# Side-chain substitutions in a minibinder against a Ruminococcus sigma-24 subunit

The surface covered by the binder is largely helical, a stretch of aliphatic and aromatic side chains bordered by charged ones. It belongs to an ECF-subfamily RNA polymerase sigma-24 subunit from Ruminococcus, and the sequence used may be one domain of that protein. The 80-residue binder lays two helices against it. All structures and binding effects described here are computed, and none is measured.

Target sequence: MNDKELLQLLKSNTQQGLAQTVMQYSAYVHKIAYTRLRDVCTREDIEEAVSDIFLIFYELGKKNGFDMRSVRAMLMVIAKRHCINVFHRQCKQEEMLDYDDLENTIAEDNSENSDLIDAIKQLGEPDEQIFIRKYYLGEKNKDIAKDLGMNISTLNMKLSRGLKKLKKILEEGV

Starting binder: SERAEARREIYEEFFRELREIILSYFKGMRKIMELLISSSDDMDDEILESILEQYEREMERFQEEMAEEFEEYREKMAAL

Predicted starting complex, target first:
Amino acid sequence: MNDKELLQLLKSNTQQGLAQTVMQYSAYVHKIAYTRLRDVCTREDIEEAVSDIFLIFYELGKKNGFDMRSVRAMLMVIAKRHCINVFHRQCKQEEMLDYDDLENTIAEDNSENSDLIDAIKQLGEPDEQIFIRKYYLGEKNKDIAKDLGMNISTLNMKLSRGLKKLKKILEEGV
Amino acid sequence: SERAEARREIYEEFFRELREIILSYFKGMRKIMELLISSSDDMDDEILESILEQYEREMERFQEEMAEEFEEYREKMAAL
């Protein structure tokens, strides 16, 4: 769904619009948050920050009737500002909990959602778009195939082969 | 006013519940991805399709939970 269509949905049916925004942009917002917070936050802390970013987006949009040019651009602005606030909070905590951070360093290598997004990008187009549409946007296989101008059996083959490639990338990139 | 205070309390509860629904969605998506990776040694097309269907069910569950929470919020606000 493009941002113009998403903004119309947010105005006419806010519950469906917000749900679609979360599903469509969670990977994008997670990448921003991970990039900014990975050194000071656990995976769970990052997930909480991302949830808060979407709720801030909802509050601002509801207040202004979703009068904005782009959902993606607004999420980027909110994400950057919120991550600054989270970073400052965690820097204070990090100073208080330095000994515990040694154990957490090993656990941070298991942040799989960020690695998956990077691995999906390594697939290249059209496979990158197919996987984003399927898994982050929740689109049905037949709708993806129609929009991309391919038959359903070609799409299913690309999904199957793409996941095998993704598995190999994630095993090597670890 | 008392009505404005009641509306604020209902709204704050609504936001806490939305936050939990969104976090549950992120956790569910992460667990399914961990399953995909851990199943990789003997992956075939049927196992892969089953995992992909789990992703679709997780998205549907998230949409249903969001719809239910918005409906509950509307009902509480209307009861004021």

Each mutant is made from, and compared with, the best design so far. Substitutions always refer to the binder.

## Leucine 18 to tryptophan

Changing leucine 18 to tryptophan gives a large predicted loss. The leucine, in the first helix, rests against target Leu55. The mutant cannot be placed reliably on the target, so its contacts are unknown, but the indole may be too bulky here.

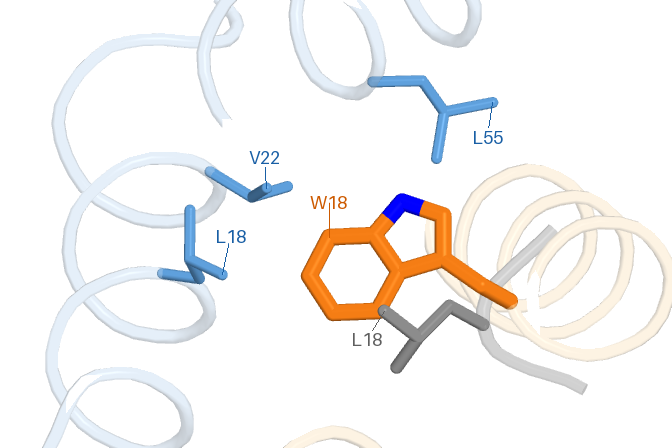
Leucine 18 to tryptophan near target Leu18, Val22 and Leu55, with the old side chain gray, the new one orange and target residues blue. Here and below, any dashes link polar atoms that lie close in one sampled model; a bond that most other predictions lack is treated as absent in the text.

## Phenylalanine 15 to leucine

With phenylalanine 15 changed to leucine, the binder is expected to be stronger. The ring lies against target Leu55, Tyr58 and Glu59, whereas leucine keeps only Tyr58 and Glu59, and binder Ile22 also leaves Leu55. Lost contacts do not explain a gain, though the smaller side chain may fit more easily. This mutant becomes the best design so far.

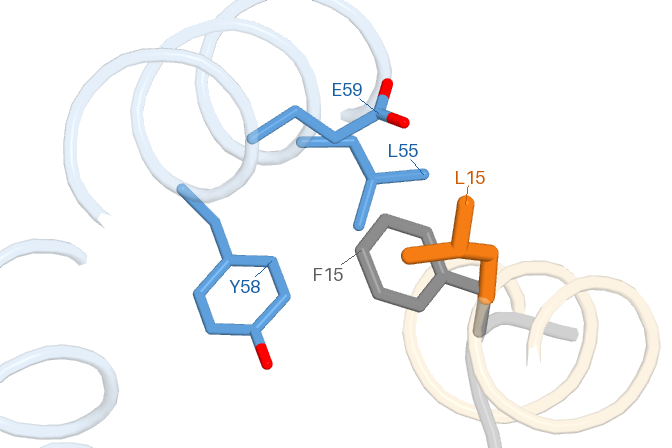
Phenylalanine 15 to leucine beside target Leu55, Tyr58 and Glu59.

## Phenylalanine 70 to methionine

Substituting phenylalanine 70 to methionine is expected to reduce affinity. From the second helix, the ring meets target Gln15, Leu18 and Tyr58. Methionine loses Leu18, suggesting that a flexible chain covers this patch less well than a broad ring. Phe70 stays.

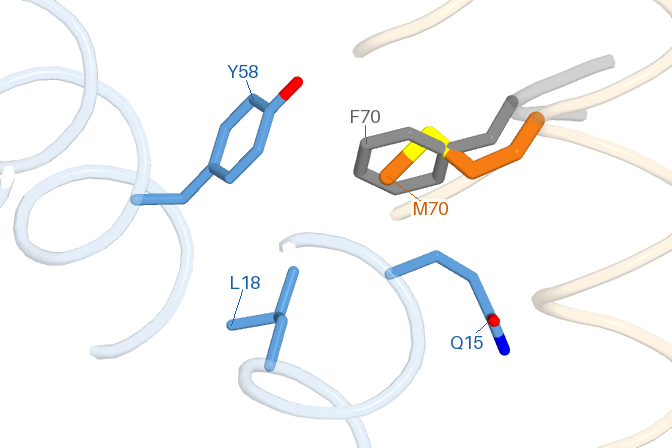
Phenylalanine 70 to methionine with target Gln15, Leu18 and Tyr58.

## Tyrosine 11 to tryptophan and phenylalanine 62 to tyrosine

Together, tyrosine 11 to tryptophan and phenylalanine 62 to tyrosine bring a large predicted loss. Position 11 trades a hydrogen bond to target Glu59 for packing against target Tyr58 and Lys62. Binder Tyr62 keeps the phenylalanine's contacts with target Ala19, Val22 and Met23 and adds a hydrogen bond to the Ala19 backbone. Bulk at 11 or a hydroxyl in a nonpolar patch could be responsible, and neither substitution is kept.

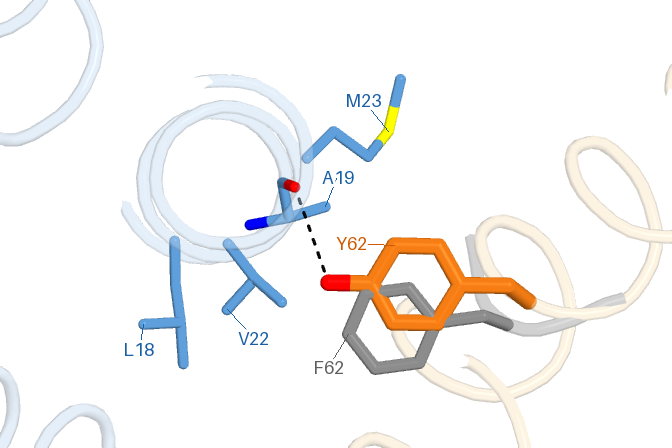
Phenylalanine 62 to tyrosine among target Leu18, Ala19, Val22 and Met23.

## Phenylalanine 62 to lysine

The phenylalanine 62 to lysine mutant is expected to be a much weaker binder. No dependable bound structure emerges. Replacing the ring that covers target Ala19, Val22 and Met23 with a charged chain probably sacrifices hydrophobic packing, so Phe62 remains.

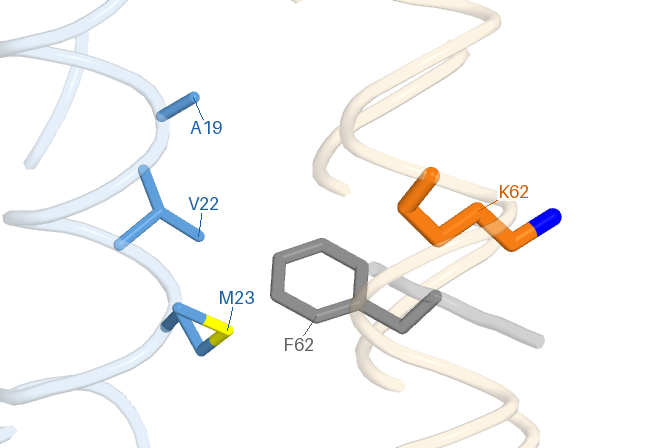
Phenylalanine 62 to lysine near target Ala19, Val22 and Met23.

## Arginine 30 to isoleucine and methionine 33 to tyrosine

Combining arginine 30 to isoleucine with methionine 33 to tyrosine leaves predicted affinity about the same. Arg30 forms a salt bridge with target Glu47 but also lies near the like-charged Arg43. Isoleucine merely touches Glu47, so attraction and repulsion disappear together and may offset each other. Position 33 moves from target Leu116 to Tyr135. The pair is not adopted.

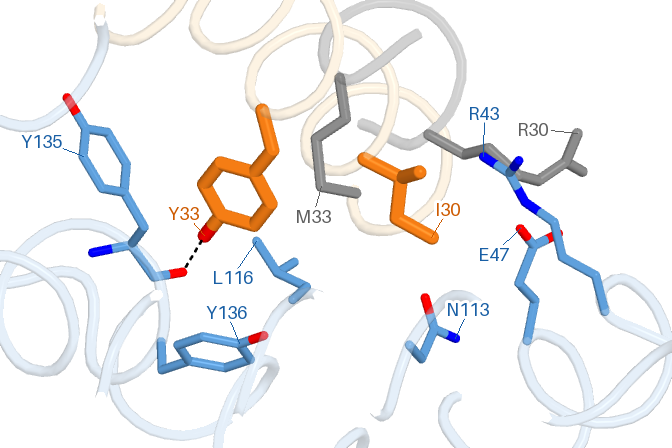
Arginine 30 to isoleucine and methionine 33 to tyrosine, with target Arg43, Glu47, Leu116 and Tyr135.

## Leucine 36 to phenylalanine

No appreciable predicted change follows from leucine 36 to phenylalanine. In this background neither side chain holds a lasting contact with the target, so the larger ring apparently has nothing to cover. Leu36 is retained.

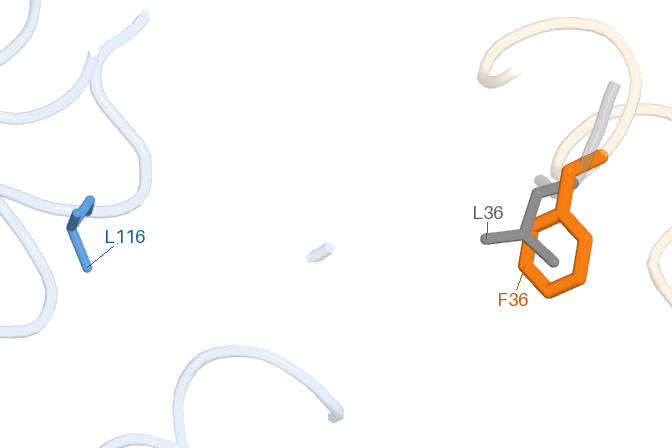
Leucine 36 to phenylalanine, shown with target Leu116.

## Leucine 15 to valine and arginine 30 to glutamate

Leucine 15 to valine, paired with arginine 30 to glutamate, produces a predicted loss. Valine gives up target Tyr58 and only grazes Leu55 and Glu59. Glu30 reverses the arginine's electrostatics, pairing with target Arg43 while facing the like-charged Glu47. Binder Leu52 and Tyr55 also lose target Tyr135. Valine may be too short, but the charge reversal could contribute too, and both are discarded.

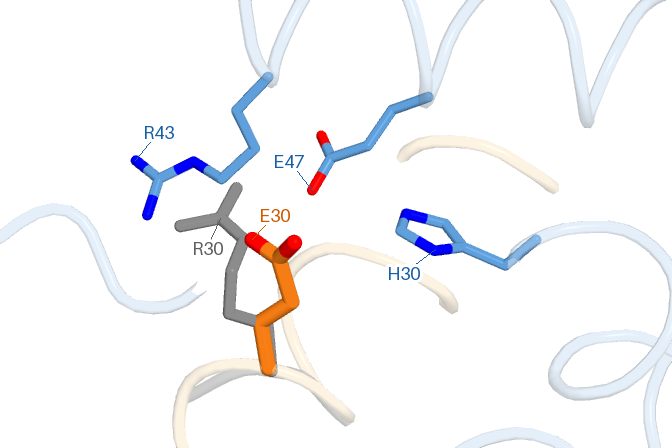
Arginine 30 to glutamate with target His30, Arg43 and Glu47, the old binder laid onto the new pose.

## Phenylalanine 14 to tyrosine and leucine 48 to methionine

The mutant carrying phenylalanine 14 to tyrosine and leucine 48 to methionine is expected to bind about as well as its parent. Position 14 still meets target Tyr58 and position 48 still meets target Leu163, as suits conservative substitutions, although binder Phe70 loses target Leu18 and Tyr58. Neither is carried forward.

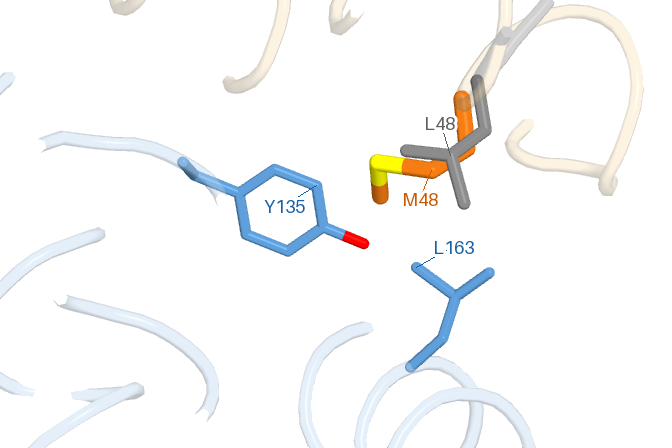
Leucine 48 to methionine beside target Tyr135 and Leu163.

## Aspartate 41 to glutamine

Predicted affinity is essentially unchanged by aspartate 41 to glutamine. This loop aspartate only brushes target Lys167, and glutamine finds no regular partner, so the charge seems to contribute little. Asp41 stays.

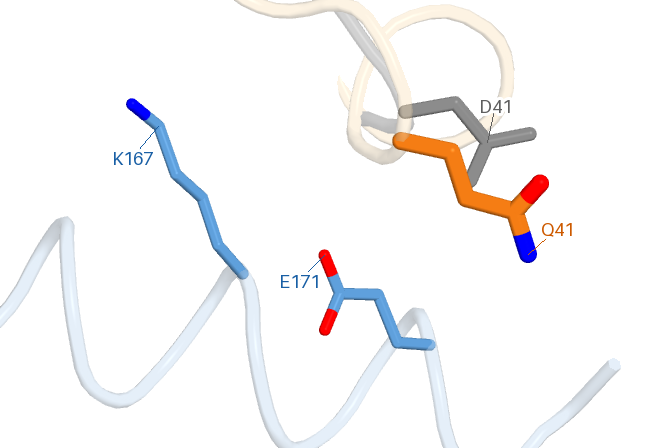
Aspartate 41 to glutamine near target Lys167 and Glu171.

## Leucine 52 to glutamate

Changing leucine 52 to glutamate yields neither a predicted gain nor a loss. Leucine lies against target Lys134 and Tyr135, while glutamate scarcely reaches Lys134. New contacts elsewhere, including a hydrogen bond from binder Tyr55 to the target Tyr135 backbone, may compensate. The leucine is kept.

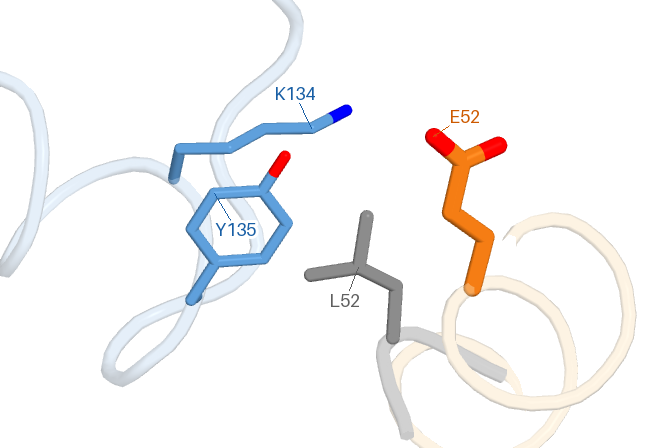
Leucine 52 to glutamate with target Lys134 and Tyr135.

## Glutamate 56 to arginine and alanine 67 to valine

Glutamate 56 to arginine and alanine 67 to valine are jointly predicted to be neutral. Glu56 has only glancing contact with target Gly138 and Lys140, and arginine makes no persistent contact. Valine reaches target Gln15 more fully than alanine, and binder Arg74 gains a hydrogen bond to that glutamine. These additions appear to count for little, and the design is left as it is.

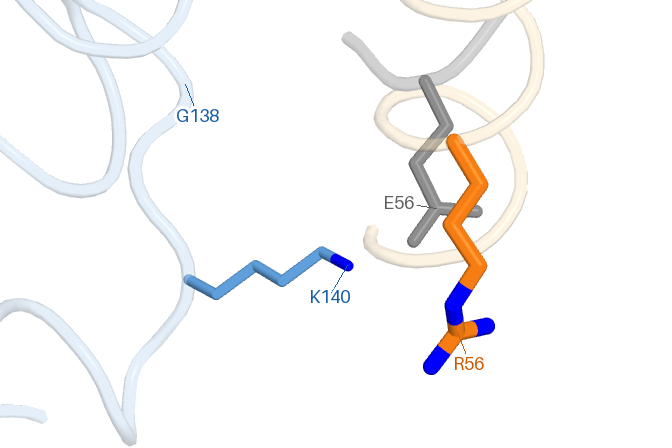
Glutamate 56 to arginine near target Gly138 and Lys140.

## Leucine 18 to tryptophan and tyrosine 55 to leucine

Leucine 18 to tryptophan, now with tyrosine 55 to leucine, is expected to reduce affinity greatly. The indole extends beyond target Leu55 to Phe54 and Tyr58, but binder Leu15, Arg19 and Ile22 lose contacts with target Glu59, Ser51 and Val22, respectively. Position 55 keeps target Tyr135 and adds Tyr136. Since tryptophan alone also gives a large predicted loss, crowding at 18 is a plausible cause. Both substitutions are dropped.

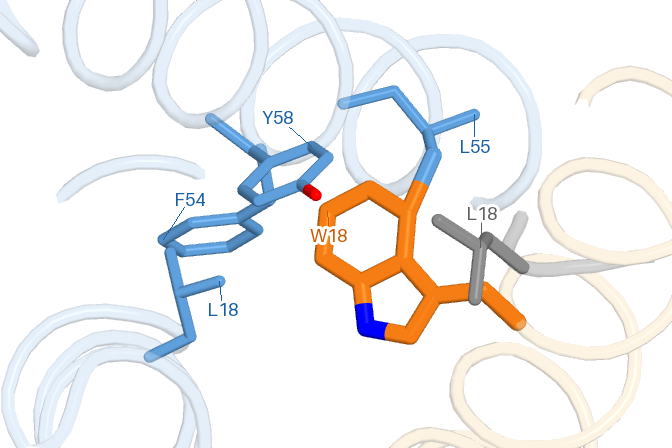
Leucine 18 to tryptophan against target Leu18, Phe54, Leu55 and Tyr58.

## Isoleucine 22 to phenylalanine and glutamate 65 to leucine

Isoleucine 22 to phenylalanine, together with glutamate 65 to leucine, is expected to enhance affinity. Isoleucine touches target Val22 and Ser51, and the ring additionally reaches target Leu18, Phe54 and Leu55, apparently filling a hydrophobic hollow. Binder Leu15 and Leu18 gain packing, while Tyr11 and Arg19 lose hydrogen bonds. Position 65 has no stable target contact either way, but without single mutants the gain belongs to the pair. This becomes the best design so far.

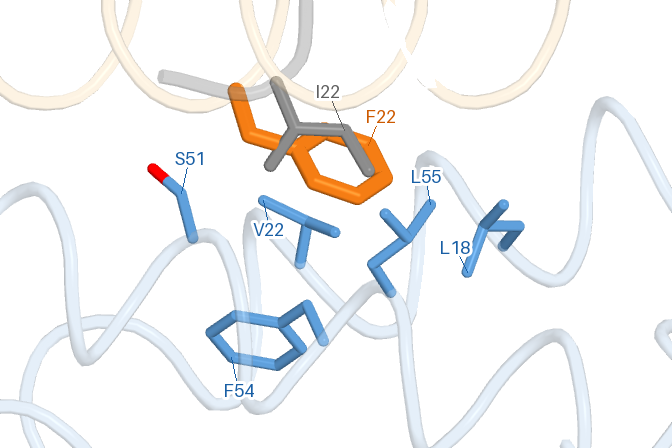
Isoleucine 22 to phenylalanine among target Leu18, Val22, Ser51, Phe54 and Leu55.

## Arginine 19 to lysine

For arginine 19 to lysine, predicted binding is much the same. Lysine preserves the salt bridge to target Asp52, adds one to Glu48 and touches Leu55, while binder Leu15 and Leu18 lose some packing. Either positive side chain seems to suit this acidic patch, and Arg19 remains.

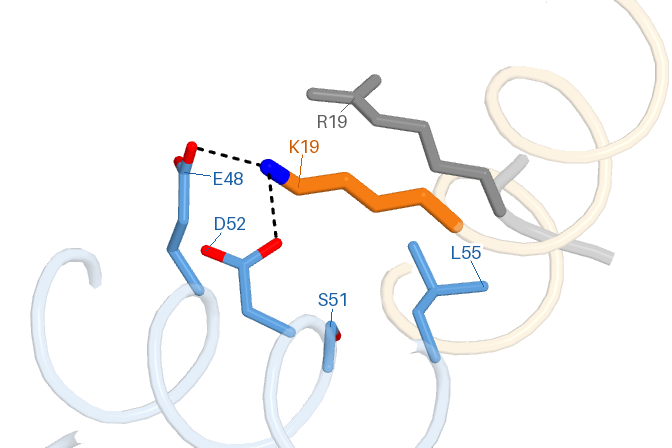
Arginine 19 to lysine with target Glu48, Ser51, Asp52 and Leu55.

## Methionine 33 to lysine and serine 38 to alanine

Methionine 33 to lysine with serine 38 to alanine has little predicted effect. Lysine abandons the methionine's contact with target Leu116, and position 38 has no consistent partner before or after. Both positions appear peripheral, and neither substitution is adopted.

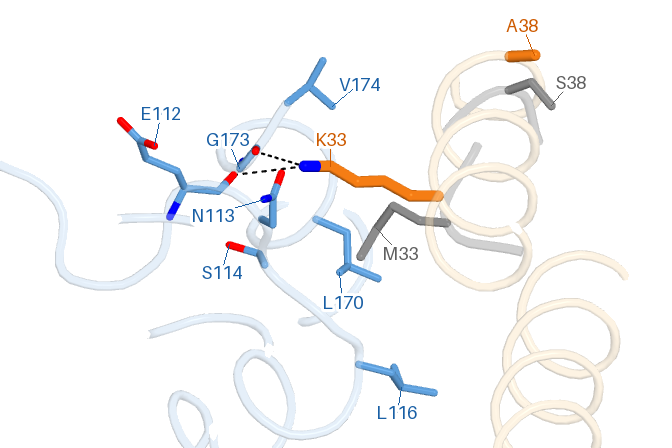
Methionine 33 to lysine and serine 38 to alanine, with target Glu112, Leu116, Leu170 and Val174.

## Methionine 33 to lysine

On its own, methionine 33 to lysine is also expected to leave affinity about level. The contact with target Leu116 again disappears, while binder Met43, Asp45 and Leu48 gain contacts around target Lys164 and Lys167. The methionine's packing seems dispensable or easily replaced, but without a predicted gain the design is unchanged.

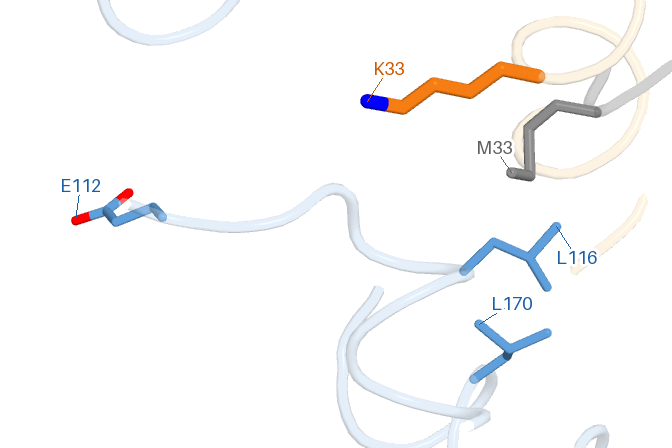
Methionine 33 to lysine near target Glu112, Leu116 and Leu170.

## The overall best design and what the target favors

The best design carries phenylalanine 15 to leucine, isoleucine 22 to phenylalanine and glutamate 65 to leucine. It is expected to be a stronger binder than the starting design, and its interface is modelled with confidence.

Final binder: SERAEARREIYEEFLRELREIFLSYFKGMRKIMELLISSSDDMDDEILESILEQYEREMERFQELMAEEFEEYREKMAAL

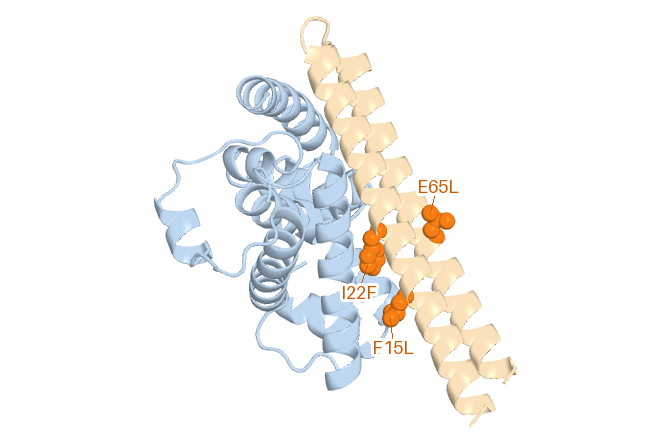
The final complex, with the target pale blue, the binder pale orange and side chains that differ from the start as orange spheres.

The predictions favor closely fitted nonpolar side chains over the target surface formed by Leu18, Ala19, Val22, Met23, Phe54, Leu55 and Tyr58. On the binder, this means leucines at 15 and 18 and phenylalanines at 62 and 70, with phenylalanine at 22 supported in combination with Leu65. Binder Tyr25 and Phe26 also cover this surface, although they are not varied.

At the polar border, either arginine or lysine at binder position 19 suits target Asp52, while position 30 faces opposite charges and shows no clear preference. Binder positions 33, 36, 38, 41, 48, 52 and 56 tolerate the substitutions tried, with no predicted benefit.

The predictions argue against tryptophan at binder position 18, lysine at 62 and methionine at 70, and against pairing Trp11 with Tyr62 or Val15 with Glu30. They favor matching each side chain to the available space over simply adding bulk or contacts.